# A nanobody against the acetolactate synthase small subunit

The target was the small, regulatory subunit of acetolactate synthase, an enzyme of branched-chain amino acid synthesis. The site combined a helical face with neighboring strands and loops, and the binder was a 122-residue nanobody.

Target sequence: MRHVISLLIENESGALSRVSGLFSARGYNIESLTVAPTEDASMSRMTIVTSGSDDIIEQITKQLNKLVEVIKVVDISESAHIERELMITKVRATGKDRDEMKRMADIFRARVIDVTDTSYVIELTGNQSKLDAFIDAIEPALILEIVRSGVCGIGRGDRILKV

Starting nanobody: EVQLQASGGGLVQAGGSLRLSCAASGSVFYLPVKAWYRQSPGKERELVAKSEKGITTYADSVKGRFTISNDAAKNTVDLQMNSLKPEDTAVYYCNAVALVETDGNTGKEDVWGQGTQVTVSS

All structures were modelled, and every effect came from comparing predicted interfaces, not from measurement. Numbering runs sequentially along each chain, without an antibody scheme. Mutations are always the binder's, and each variant was built on and compared with the incumbent, the best design so far.

## CDR1 on the helices and CDR3 by the strands

The combination of p.Tyr30Pro, p.Asp103Asn and p.Asn105Gln was computed to be unfavorable. In CDR1, Tyr30 had packed against target Met104, Phe108 and Ala137, while in CDR3, Asp103 and Asn105 had hydrogen-bonded to target Arg156 and Arg84, respectively. The variant could not be placed reliably, so losing the aromatic ring was only one possible cause.

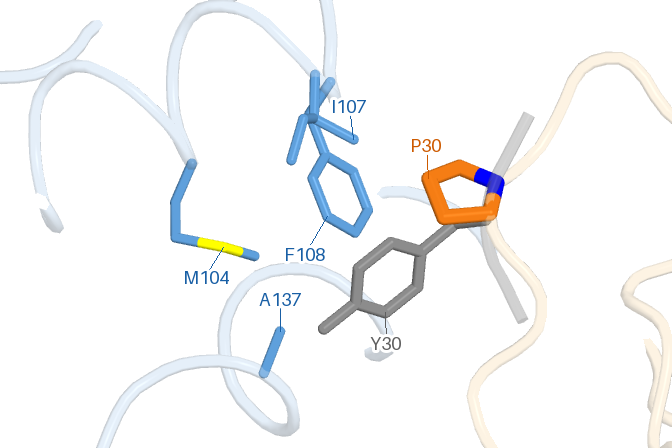
p.Tyr30Pro, overlaid on the earlier pose near target Met104, Ile107, Phe108 and Ala137, with the old side chain gray, the new one orange and target residues blue. The close-ups each come from a single predicted structure, whose polar contacts are dashed; the text counts only contacts that most of the models share.

Together, p.Phe29Pro, p.Tyr30Asn and p.Gly104Asp were predicted to be very harmful, and left the binding mode uncertain. Both CDR1 rings that had rested on target Phe108 were gone. The glycine's backbone had bonded to target Arg84, perhaps in a conformation that aspartate adopts less easily.

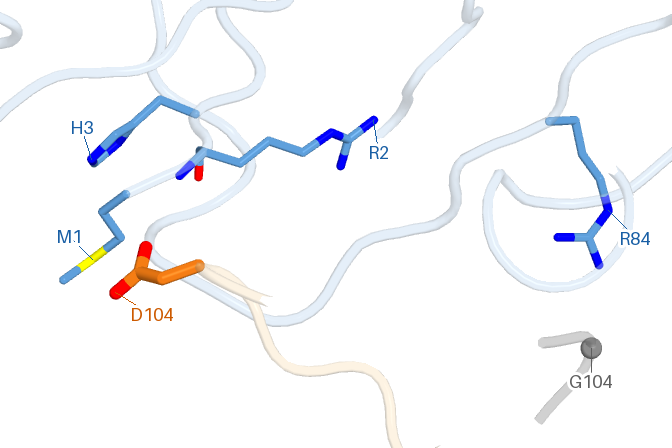
p.Gly104Asp, overlaid on the earlier pose near target Met1, Arg2, His3 and Arg84.

A variant carrying p.Asn105His and p.Gly107Val was computed to be favorable and became the incumbent. In place of the asparagine's bond to target Arg84, histidine packed on target Ile82 and Asn127 and hydrogen-bonded to the backbone of Glu83. Gly107 had grazed target Ser129, whereas valine made no lasting contact. The histidine's broader fit may have helped, but the mutations were not tested apart.

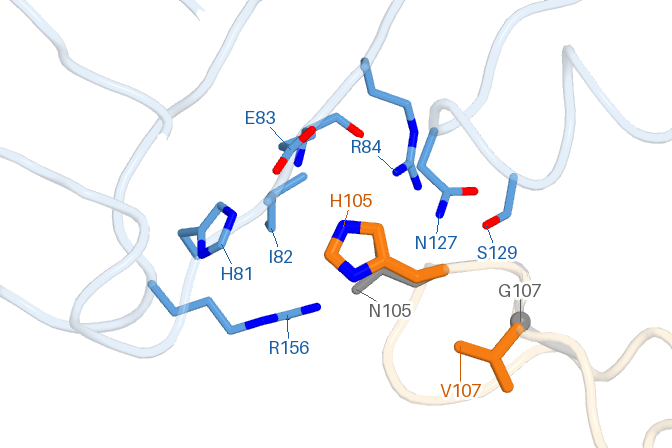
p.Asn105His and p.Gly107Val near target Ile82, Glu83, Arg84, Asn127 and Ser129.

The CDR3 mutations p.Leu99Ile, p.Asp103Glu and p.Thr106Ser were jointly computed to be strongly unfavorable. Leu99 had packed on target Phe108 and Ala133, and Thr106 on target Lys130, with a backbone bond to Asn127. No dependable pose emerged. Although each change was conservative, shifting a branch, lengthening an acid and removing a methyl could together have spoiled a close fit.

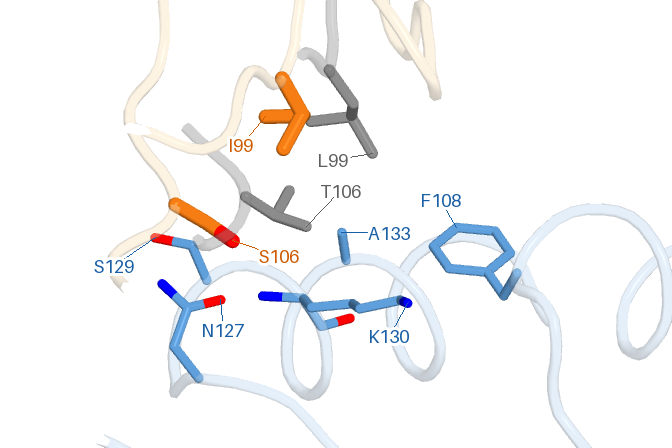
p.Thr106Ser and p.Leu99Ile, overlaid on the earlier pose near target Phe108, Asn127, Lys130 and Ala133.

## CDR2 and the CDR3 tip

Pairing p.Gly54Leu with p.His105Asn was predicted to be harmless but no help, so the incumbent stayed. In CDR2, leucine reached target Glu139 where glycine had made no stable contact, but binder Lys53 left target Asp136. Asparagine gave up the histidine's packing and only brushed target Arg84, Asn127 and Arg156. Gains and losses may have cancelled.

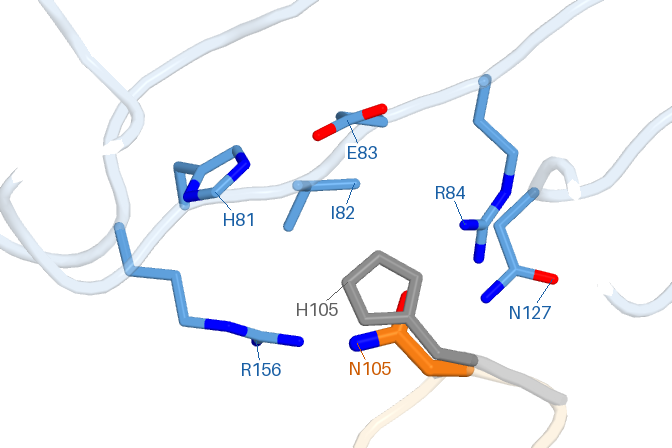
p.His105Asn near target Ile82, Glu83, Arg84, Asn127 and Arg156.

With p.Gly54Leu and p.Asp103Gly, the computed effect was neutral, and neither was kept. Leucine again met target Glu139 while binder Lys53 lost Asp136. Glycine preserved the bond to target Arg156, which ran through the binder's backbone and so did not require an acidic side chain.

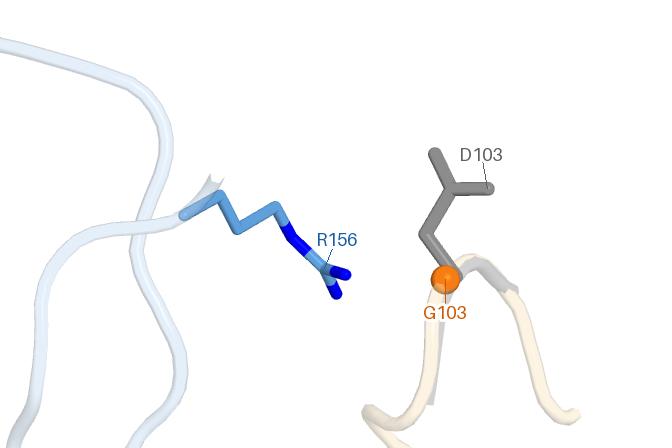
p.Asp103Gly beside target Arg156.

Combining p.Asp103Gly and p.His105Asn was predicted to make little difference, leaving the incumbent in place. The bond to target Arg156 survived. This time asparagine packed on target Asn127 and bonded to the backbones of His81 and Glu83, suggesting that a polar side chain here had a choice of partners.

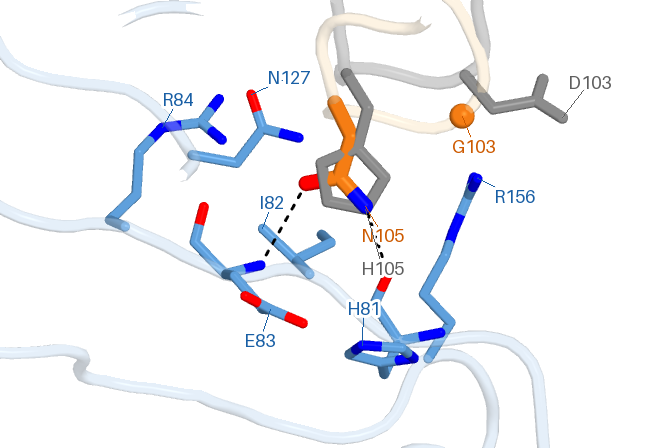
p.His105Asn and p.Asp103Gly near target His81, Glu83, Asn127 and Arg156.

## The helical face and its rim

The pair p.Phe29Met and p.Thr106Trp was predicted to be markedly harmful. Methionine lost the phenylalanine's packing on target Phe108 and only skimmed Ile107 and Arg109. Tryptophan lay against target Phe108, Ser129 and Lys130, and its backbone bonded to Ser129 instead of Asn127.

The pose shifted: binder Tyr30 traded target Phe108 for Ile107, and framework Asp71 and Ala73 lost their respective salt bridge to target Arg103 and packing on Ile107. New hydrogen bonds from binder Lys53 and Gly104 did not compensate. The bulky indole may have displaced CDR1.

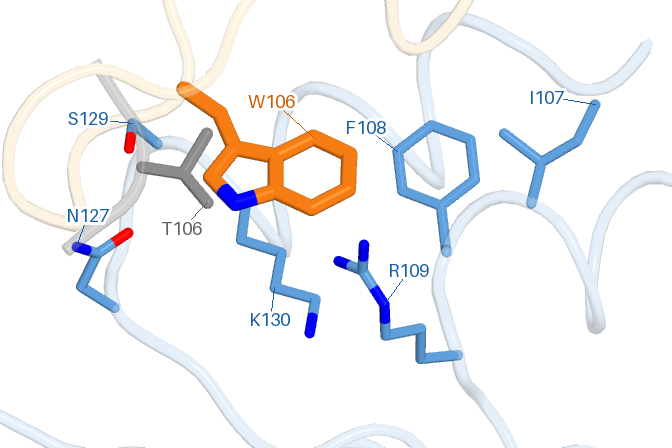
p.Thr106Trp near target Phe108, Asn127, Ser129 and Lys130.

Introducing p.Tyr30Phe with p.Lys53Arg was computed to be highly unfavorable. Tyr30 lost only its hydroxyl, and Lys53, which had packed on target Asp136, was replaced by another positive residue. Without a trustworthy pose, the contacts could not explain so large an effect.

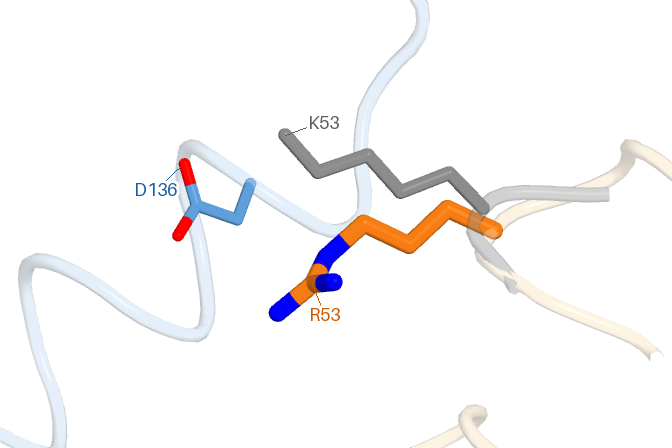
p.Lys53Arg, overlaid on the earlier pose beside target Asp136.

The variant with p.Pro32Ala and p.Gly54Leu was predicted to be helpful and took over as incumbent. Leucine now packed along target Ala137, Ile138 and Glu139, and binder Tyr30 gained target Ile107, although the framework contacts of Asp71 and Ala73 disappeared. Neither proline nor alanine at binder position 32 touched the target consistently. Since the earlier Leu54 variants had been neutral, removing the rigid proline may have let the loops settle differently.

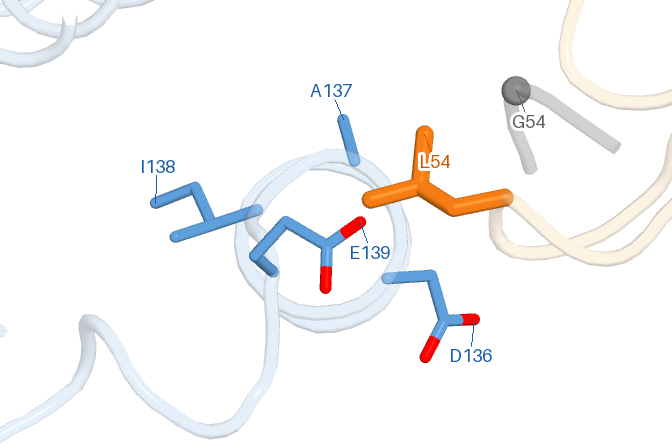
p.Gly54Leu near target Asp136, Ala137, Ile138 and Glu139.

## CDR3 along the strands

Adding p.Thr102Lys, p.Asp103Gly and p.His105Gln was computed to be favorable, and all were carried forward. Binder position 102 had no persistent contact before or after, and glycine retained the backbone bond to target Arg156. Glutamine kept the histidine's packing on target Ile82 and bonded to Arg84 instead of Glu83. Binder Phe29 also gained target Lys130, and Thr106 gained Ser129. The long amide plausibly suited this partly polar edge, although no mutation could be credited alone.

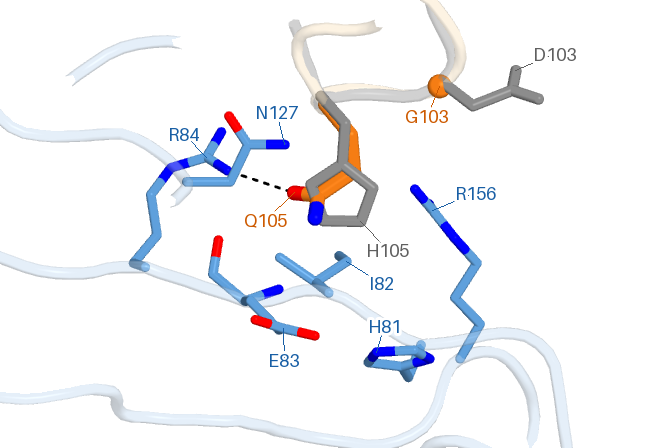
p.His105Gln and p.Asp103Gly near target Ile82, Glu83, Arg84 and Arg156.

## CDR1 around target Phe108

Together, p.Tyr30His and p.Glu101Leu were predicted to be severely harmful, and no clear placement was found. Tyr30 had covered target Met104, Ile107, Phe108 and Ala137, a nonpolar patch that a smaller, more polar ring might fill poorly. Glu101 in CDR3 had only lightly touched target Lys130, but leucine removed a complementary charge.

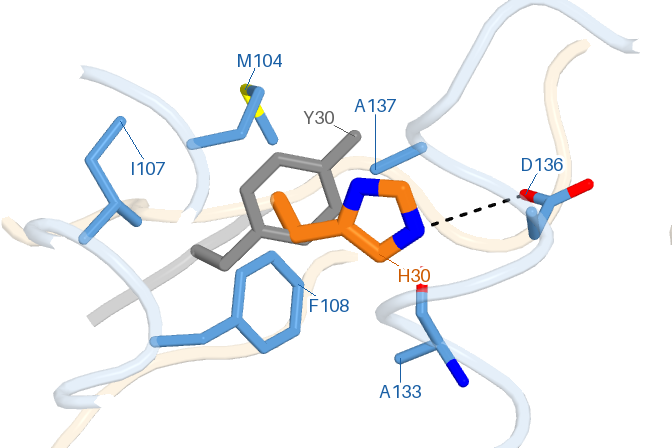
p.Tyr30His near target Met104, Ile107, Phe108 and Ala137.

A strongly unfavorable result was computed for p.Phe29Glu, p.Tyr30Gly and p.Gly104Ala. The pose was unresolved, but a charge and a glycine seemed poor substitutes for the rings on target Phe108. Alanine may also have strained the backbone that had bonded to target Arg84.

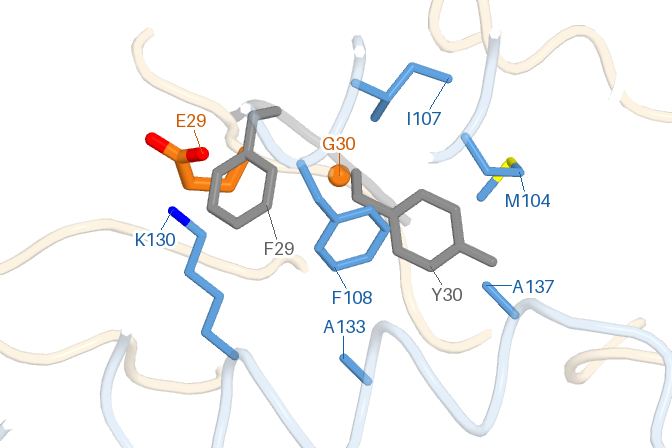
p.Tyr30Gly and p.Phe29Glu, overlaid on the earlier pose near target Met104, Ile107, Phe108 and Lys130.

The mutations p.Phe29Leu and p.Tyr30Asn were predicted to be very harmful as a pair. Leucine kept the phenylalanine's contacts with target Phe108 and Lys130, but asparagine retained only Phe108 from the tyrosine's patch. Binder Leu54 also lost target Ala137, and Leu99 lost Phe108. This suggested that the tyrosine helped seat the other loops.

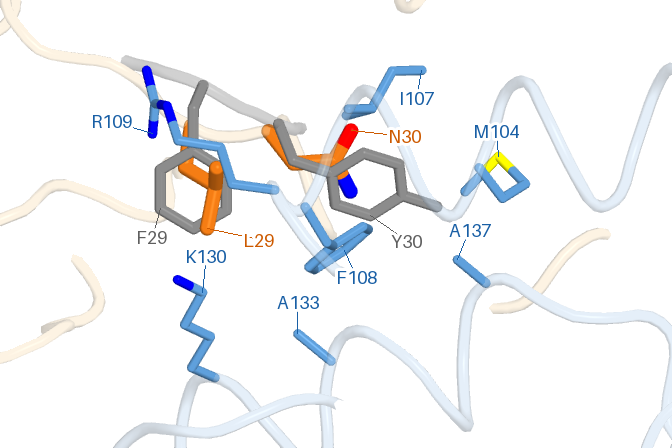
p.Tyr30Asn and p.Phe29Leu near target Met104, Ile107, Phe108, Lys130 and Ala137.

For p.Tyr30Asp with p.Gly103Tyr, the computed effect was sharply unfavorable, with no credible pose. Aspartate would have put a charge on the nonpolar patch around target Phe108, while tyrosine added bulk where the binder's backbone had met target Arg156.

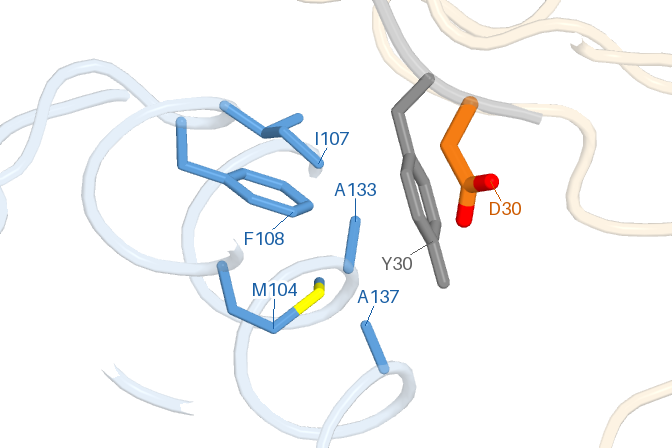
p.Tyr30Asp near target Met104, Ile107, Phe108 and Ala137.

## The whole interface

The best design carried p.Pro32Ala, p.Gly54Leu, p.Thr102Lys, p.Asp103Gly, p.Asn105Gln and p.Gly107Val relative to the start. It was computed to be far more favorable, with a moderately confident interface.

Final nanobody: EVQLQASGGGLVQAGGSLRLSCAASGSVFYLAVKAWYRQSPGKERELVAKSEKLITTYADSVKGRFTISNDAAKNTVDLQMNSLKPEDTAVYYCNAVALVEKGGQTVKEDVWGQGTQVTVSS

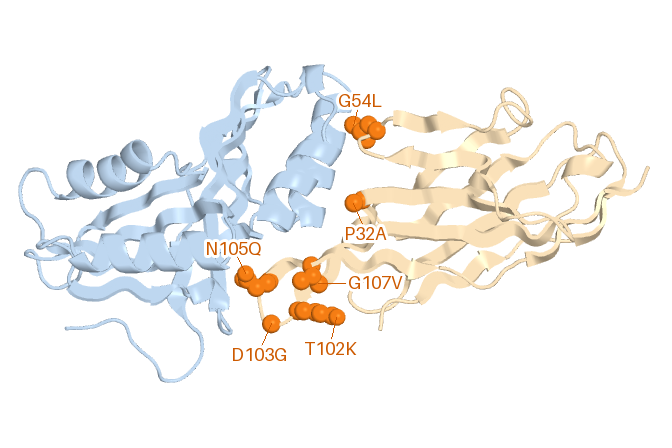
The final complex, with the target pale blue, the binder pale orange and side chains that differ from the start as orange spheres.

On the helical face, the predictions favored large hydrophobic side chains: binder Phe29, Tyr30 and Leu99 around target Phe108, with Tyr30 extending over Met104, Ile107 and Ala137. At the rim, they favored binder Lys53 against target Asp136 and Leu54 along Ala137 to Glu139, together with Ala32.

In CDR3, they favored glycines at 103 and 104 with backbone bonds to target Arg156 and Arg84, a polar side chain such as Gln105 against target Ile82 and Arg84, and compact Thr106 beside target Asn127, Ser129 and Lys130. They argued against replacing binder Tyr30 above all, and against changing Phe29, Gly104 or Thr106, though each of these was only tested alongside other mutations.